The site on nodulation protein S (NodS) from Paracoccus sulfuroxidans posed a problem of mixed chemistry. Aromatic and aliphatic side chains lay among polar loops and acidic residues, so a binder had to cover greasy surface without stranding polar groups.

Target sequence: MTYRANPDPWNYLASAYEADKYRATIAALPQHQFRSCLEIGCSIGVLTEMLSTRADHVTGVDLSEEALSSARSRLSAVARVQLHGLTIPAQWPQGRWDLVVLSEVAYYLSADEIASLSTRIAESTYPKAWCLLVNWTGETQTIWHGPDAARALIDGLCELRQISHLERIQHPQFVIDLVALS

The starting design was a helical minibinder of 67 residues: SESYRRVRELLREARTNPEATLDDKEELLGEAFEEFEKLPEEEQQRVPGRIAMSYQLYQARKARAAQ

Predicted starting complex, target first:
């Protein structure tokens, strides 16, 4: 956590939400070790660090260089993590993934961007791969209700790849969607 | 402010209107951020983080289109 912030009551509540969300996110993954994980919207690298124990390699991308500066500091001692400043889906990292994670990202995207993202994921994942989406269920103040943005992305994936597993896990303040591609 | 309320209204319409097509959502998004740009800079800096992030992405999209 940064020392420059003077926390207020809402920051305390937001921190508890984030901790619960990340724990549930990791718990939702299949139990095996992933080969290569892409985290879209990695921010300051908290979930990224957790994913690094579940995947041999983690690539995190975010459009915010300020957030990435924090992430690089946090992850400086963590092997096999790569971080890139990219604006997804227009820009896309090189590599192939058997796990793609989007936590609190989908509802920021336009409808066209959701469609493009489906294509990027479908084309860059291994034949057997997982996609995990995590979205707040409250007011996003975007064009999407969070779970609906996730559904739109999943619908796009279904048009491009076979879906061998699809599960929605409901939590009080967020929803996790786990998708297996084949 | 009136412009801020209109931003929220446009975004809500895109989100809640069951008859909004993908094209409708794109149009509403563009309209919302045209209204956002009318806000005083001080007010733009005070909007909720989710709106600020959405606007940052909108700006990136416009920059690419201009090339």
């Amino acid at each position: 956590m940064t020392y420059r912030a003077n926390p207020d009551p809402w920051n305390y509540l937001a921190s508890a939400y984030e901790a619960d969300k990340y724990r549930a996110t990791i718990a939702a993954l299949p139990q095996h070790q992933f080969r290569s994980c892409l985290e879209i919207g990695c921010s300051i690298g908290v979930l990224t660090e957790m994913l690094s124990t579940r995947a041999d390699h983690v690539t995190g991308v975010d459009l915010s260089e300020e957030a990435l500066s924090s992430a690089r500091s946090r992850l400086s001692a963590v092997a096999r993590v790569q971080l890139h400043g990219l604006t997804i889906p227009a820009q896309w990292p090189q590599g192939r993934w058997d796990l793609v994670v989007l936590s609190e990202v989908a509802y920021y995207l336009s409808a066209d961007e959701i469609a493009s993202l489906s294509t990027r994921i479908a084309e860059s994942t291994y034949p057997k791969a997982w996609c995990l989406l995590v979205n707040w269920t409250g007011e996003t103040q975007t064009i999407w209700h969070g779970p609906d943005a996730a559904r739109a992305l999943i619908d796009g994936l279904c048009e491009l790849r076979q879906i061998s597993h699809l599960e929605r896990i409901q939590h009080p303040q967020f929803v996790i969607d786990l998708v297996a591609l084949s | 402010s009136e412009s801020y309320r209109r931003v929220r209204e446009l975004l809500r319409e895109a989100r809640t209107n069951p008859e909004a097509t993908l094209d409708d959502k794109e149009e509403l998004l563009g309209e919302a951020f045209e209204e956002f740009e009318k806000l005083p800079e001080e007010e733009q800096q005070r909007v909720p983080g989710r709106i600020a992030m959405s606007y940052q992405l909108y700006q990136a999209r416009k920059a690419r289109a201009a090339q």

All structures and outcomes here were predicted by a model, and none was checked by experiment.

## Mutant 1: position 64

The first replacement was Arg64→Gln, in the binder's fourth helix, where arginine had rested against target Ala90. The model judged this mutant less likely to bind than the starting design, which remained the working design. No reliable pose emerged; perhaps the shorter glutamine covered Ala90 poorly.

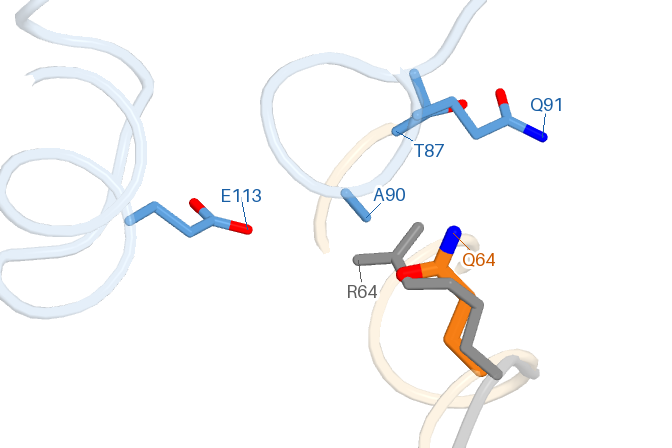
Arg64→Gln near target Ala90 and Glu113, with the old side chain gray, the new one orange and target residues blue. Only one of the repeated predictions is pictured each time, with dashes for its possible hydrogen bonds; the text follows the consensus of the predictions, so the two can differ.

## Mutant 2: positions 14, 26 and 29

Ala14→Phe in the first helix accompanied Glu26→Asn and Leu29→Lys in the second. Ala14 and Leu29 had touched target Ile143, while Glu26 hydrogen-bonded to target Ser110 and the neighboring backbone. Predicted binding became far less likely, and all were discarded. The complex was uncertain, though a charged lysine beside greasy Ile143 was one plausible cost.

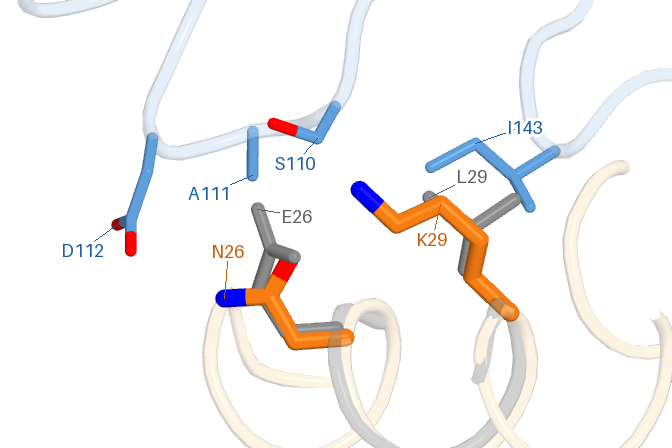
Leu29→Lys and Glu26→Asn, overlaid on the earlier pose near target Ser110 and Ile143.

## Mutant 3: position 64

Arg64→Tyr changed the residue lying against target Ala90 again. By the model, binding was about as likely as before, so arginine stayed. Tyrosine covered target Ala90 and Gln91, while binder Arg15 lost a hydrogen bond to the backbone of target Thr142. Taken with glutamine, this suggested that size mattered more here than charge.

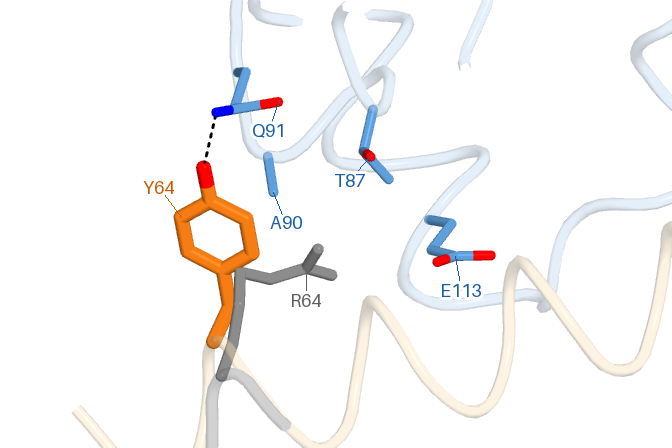
Arg64→Tyr beside target Ala90 and Gln91.

## Mutant 4: positions 50 and 53

Arg50→Ile and Met53→Phe both altered the fourth helix. Arg50 had hydrogen-bonded to target Tyr107 and lain against Tyr108, Trp136 and Thr140; Met53 had touched target Leu63 and Tyr108. The pair was less likely to bind, by the model, and was dropped. No dependable pose resulted. Isoleucine could not supply arginine's hydrogen bond, but either replacement might have been responsible.

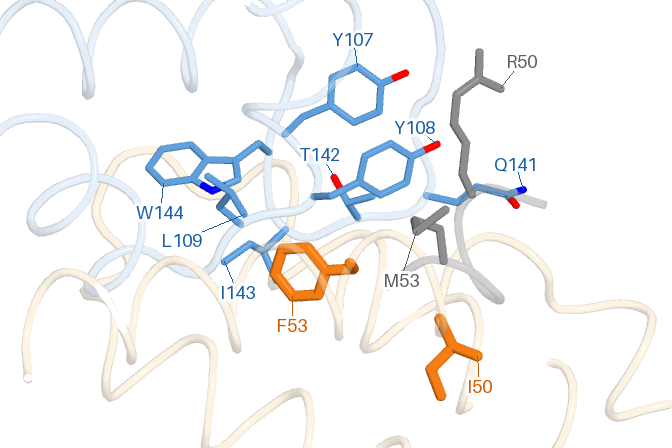
Arg50→Ile and Met53→Phe, overlaid on the earlier pose near target Tyr107 and Tyr108.

## Mutant 5: positions 50 and 54

Arg50→Tyr exchanged the partner of target Tyr107, and Ser54→Met enlarged a residue that had only grazed target Tyr108 and Thr142. The model rated binding less likely, leaving the working design unchanged. With no trustworthy pose, lost arginine contacts and crowding at position 54 both remained possible causes.

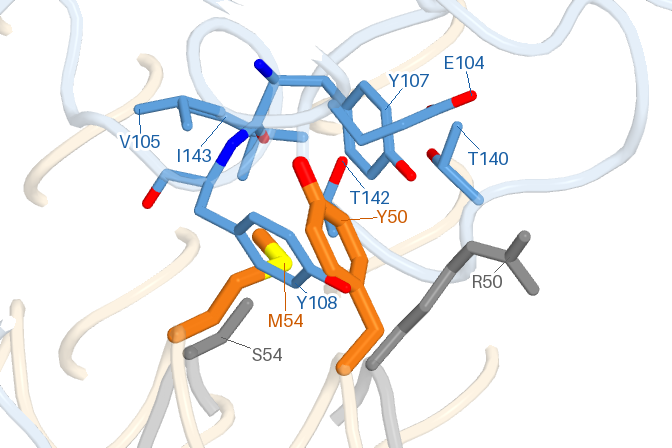
Arg50→Tyr and Ser54→Met, overlaid on the earlier pose near target Tyr107, Tyr108 and Thr142.

## Mutant 6: position 51

Ile51→Met changed a fourth-helix residue that had leaned on target Gln141. This mutant was more likely to bind, by the model, and became the working design. Met51 kept that contact and added a backbone hydrogen bond to Gln141. Binder Leu11 shifted from target Thr142 to Gln141, and Arg15 settled against target Glu139. Flexible, unbranched methionine may have let this loop seat more comfortably.

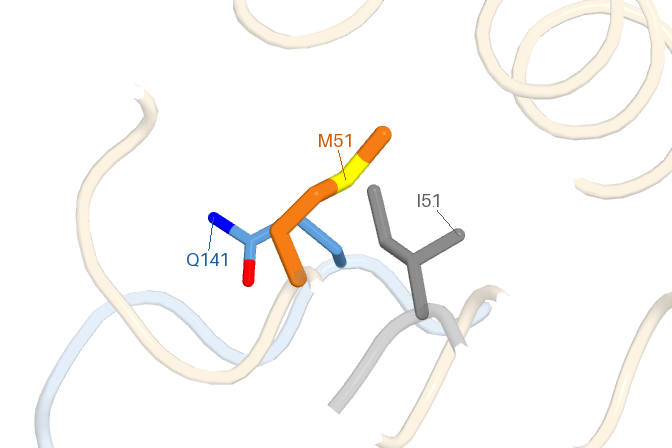
Ile51→Met beside target Gln141.

## Mutant 7: positions 29, 42 and 50

Leu29→Phe, Glu42→Asp and Arg50→Ile came together. Leu29 had lain along target residues Gln141 to Ile143, Glu42 in the third helix had no lasting contact, and Arg50 had engaged target Tyr107 and Trp136. The predicted chance of binding fell sharply, and none was kept. The pose was unresolved. Losing Arg50 was again a suspect, as was phenylalanine's bulk.

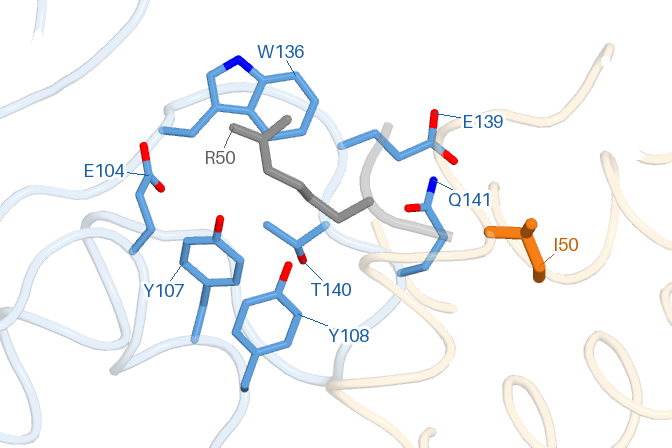
Arg50→Ile, overlaid on the earlier pose near target Tyr107, Tyr108 and Trp136.

## Mutant 8: positions 54 and 60

Ser54→Ala was paired with Ala60→Val in the fourth helix. Ser54 by now hydrogen-bonded to the backbone of target Thr140 and Gln141, whereas Ala60 had no steady partner. The model found the mutant less likely to bind, and it was set aside. Ala54 touched target Tyr108 and Gln141, and Val60 found no partner. The new packing may not have repaid the lost hydrogen bonds.

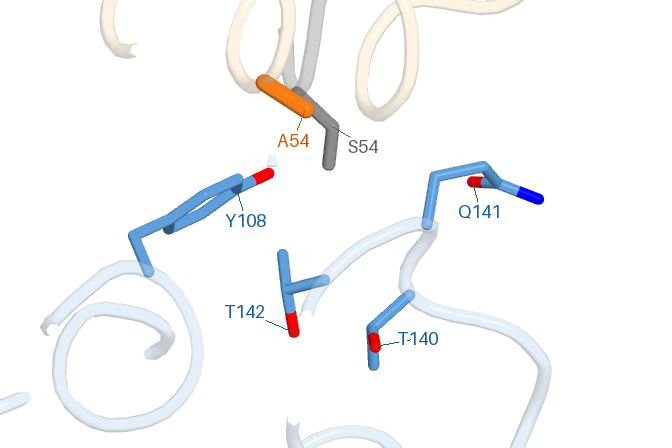
Ser54→Ala among target Tyr108, Thr140 and Gln141.

## Mutant 9: positions 8, 22 and 51

The replacements were Arg8→Met, Leu22→Pro and Met51→Ile. Arg8 had made no consistent contact, Leu22 had covered target Ile143 and Trp144, and Met51 had met target Gln141. Binding was much less likely in the model, so the working design stood. No clear pose formed. Besides undoing the earlier gain at position 51, this mutant placed proline in the second helix, possibly distorting it.

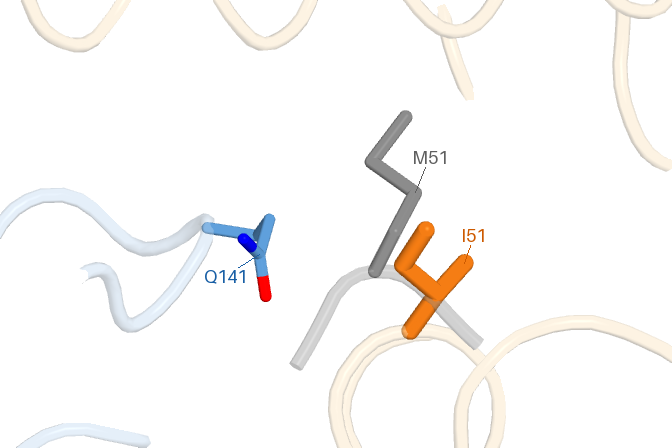
Met51→Ile beside target Gln141.

## Mutant 10: positions 54 and 57

Ser54→Ala was combined with Leu57→Tyr. The serine had bonded to the backbone of target Thr140 and Gln141, and the leucine, a helical turn away, had touched only target Tyr108. The model made this mutant far more likely to bind, and both replacements were carried forward. Ala54 sat against Tyr108, while Tyr57 spread across target Leu63, Val105, Tyr108 and Leu109. The larger ring probably filled this hydrophobic patch better, although it was never tested alone.

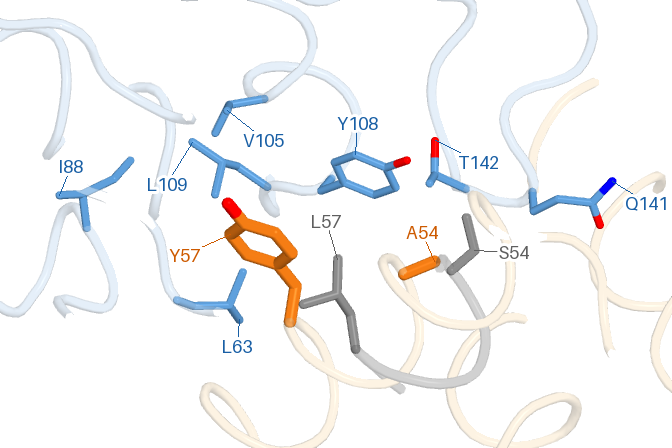
Leu57→Tyr and Ser54→Ala near target Leu63, Val105, Tyr108 and Leu109.

## Mutant 11: position 60

Ala60→Val was tried alone, at a residue that now brushed target Thr87. The modelled likelihood of binding hardly moved, and alanine was retained. Valine made fuller contact with Thr87, but this extra packing apparently counted for little.

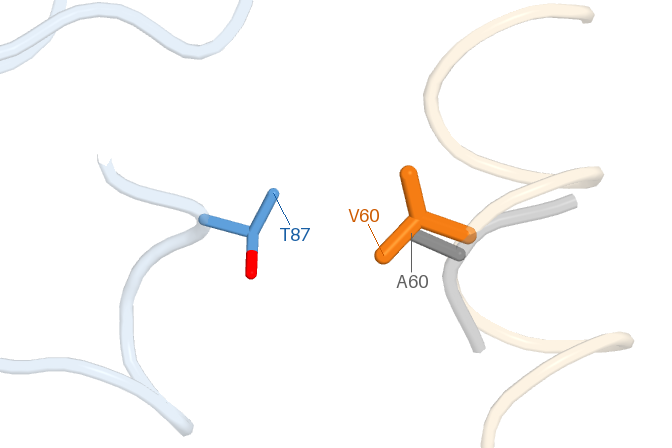
Ala60→Val beside target Thr87.

## Mutant 12: position 53

Met53→Phe, also alone, changed a residue resting on target Tyr108. The result was far less likely to bind, by the model, and methionine stayed. Phenylalanine still touched Tyr108, but binder Arg15 lost its packing on target Glu139, and Leu29 lost target Thr142. The rigid ring may have shifted the binder, though these contacts hardly explained so large a drop.

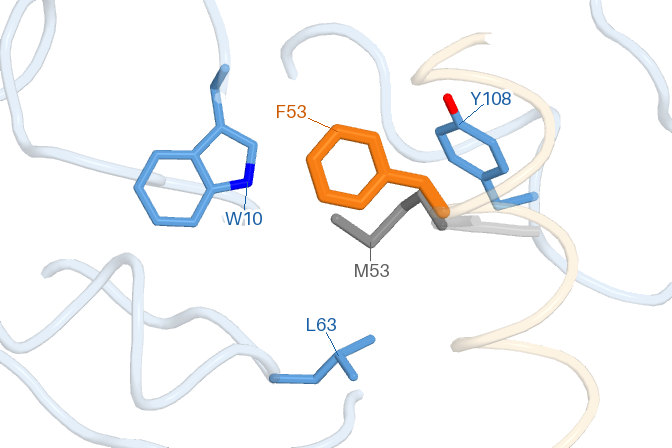
Met53→Phe near target Trp10, Leu63 and Tyr108.

## Mutant 13: position 54

Ala54→Glu introduced an acid where a methyl group had met target Tyr108. Binding became much less likely according to the model, and the replacement was rejected. No convincing pose remained. A spot that had accommodated serine and alanine probably lacked room for a long, charged side chain.

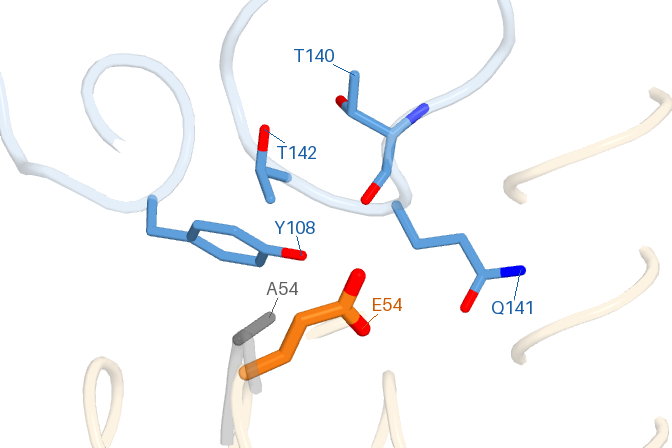
Ala54→Glu near target Tyr108, Thr140 and Gln141.

## Mutant 14: positions 20, 22 and 29

Ala20→Leu changed a loop residue with no steady contact. Alongside it, Leu22→Met and Leu29→Ala changed residues that had touched target Ala111 and target Thr142 and Ile143, respectively. The model rated the trio more likely to bind, making it the working design. Met22 reached target Trp144 as well as Ala111, Ala29 only skimmed Ile143, and Leu20 remained unpartnered. Binder Glu26 and Arg61 gained hydrogen bonds to the target backbone, while Tyr57 lost target Val105. The second helix may have settled better, but no single replacement could be credited.

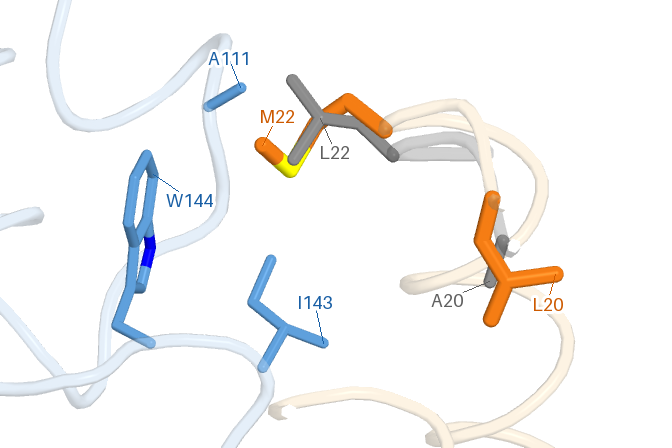
Leu22→Met and Ala20→Leu, with target Ala111, Ile143 and Trp144.

## Mutant 15: positions 26 and 51

Glu26→Arg came with Met51→Tyr. Glu26 had touched target Ser110 and Ile143 and hydrogen-bonded to the backbone of Ala111; Met51 had rested on target Gln141. By the model, this mutant was far less likely to bind, and neither was adopted. It could not be placed reliably. Arginine probably could not accept that hydrogen bond, and tyrosine may have crowded Gln141.

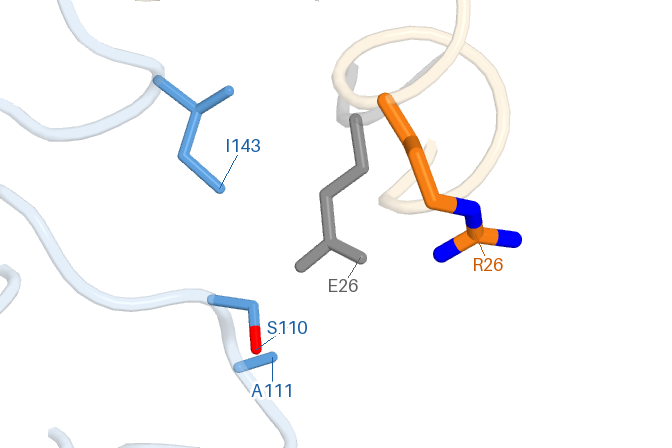
Glu26→Arg, overlaid on the earlier pose near target Ser110, Ala111 and Ile143.

## What the target wanted

The best design was mutant 14, carrying Ala20→Leu, Leu22→Met, Leu29→Ala, Ile51→Met, Ser54→Ala and Leu57→Tyr. The model placed it confidently and judged it far more likely to bind than the start.

Final sequence: SESYRRVRELLREARTNPELTMDDKEELAGEAFEEFEKLPEEEQQRVPGRMAMAYQYYQARKARAAQ

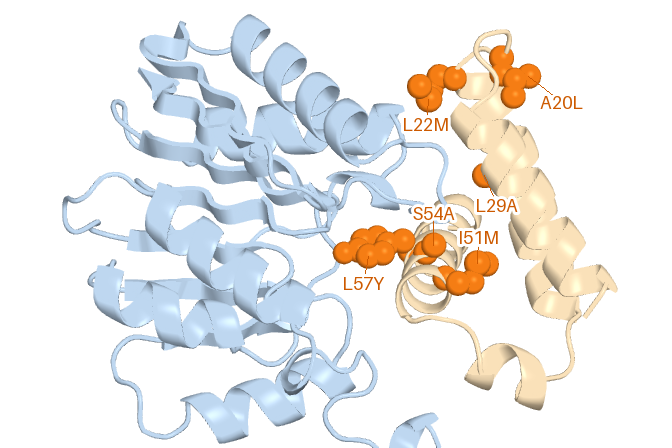
The final complex, with the target pale blue, the binder pale orange and side chains that differ from the start as orange spheres.

The predictions favored a close hydrophobic fit around target Tyr108: flexible methionine at binder position 53, a small residue at 54, and tyrosine at 57 reaching target Leu63 and Leu109. Methionines at 51 and 22 suited target Gln141 and Trp144, respectively, and position 64 seemed to need a large side chain against target Ala90.

Polar contacts framed this core. Binder Arg50 hydrogen-bonded to target Tyr107, and Glu26 to the backbone of target Ala111. Binder Arg12 and Arg15 formed salt bridges with target Glu139, as did Arg61 and Arg64 with target Glu113.

The predictions argued most directly against phenylalanine at 53, glutamate at 54 and glutamine at 64. On the weaker evidence of combined replacements, they also discouraged removing Arg50 or Glu26, putting proline at 22, or placing lysine or phenylalanine at 29.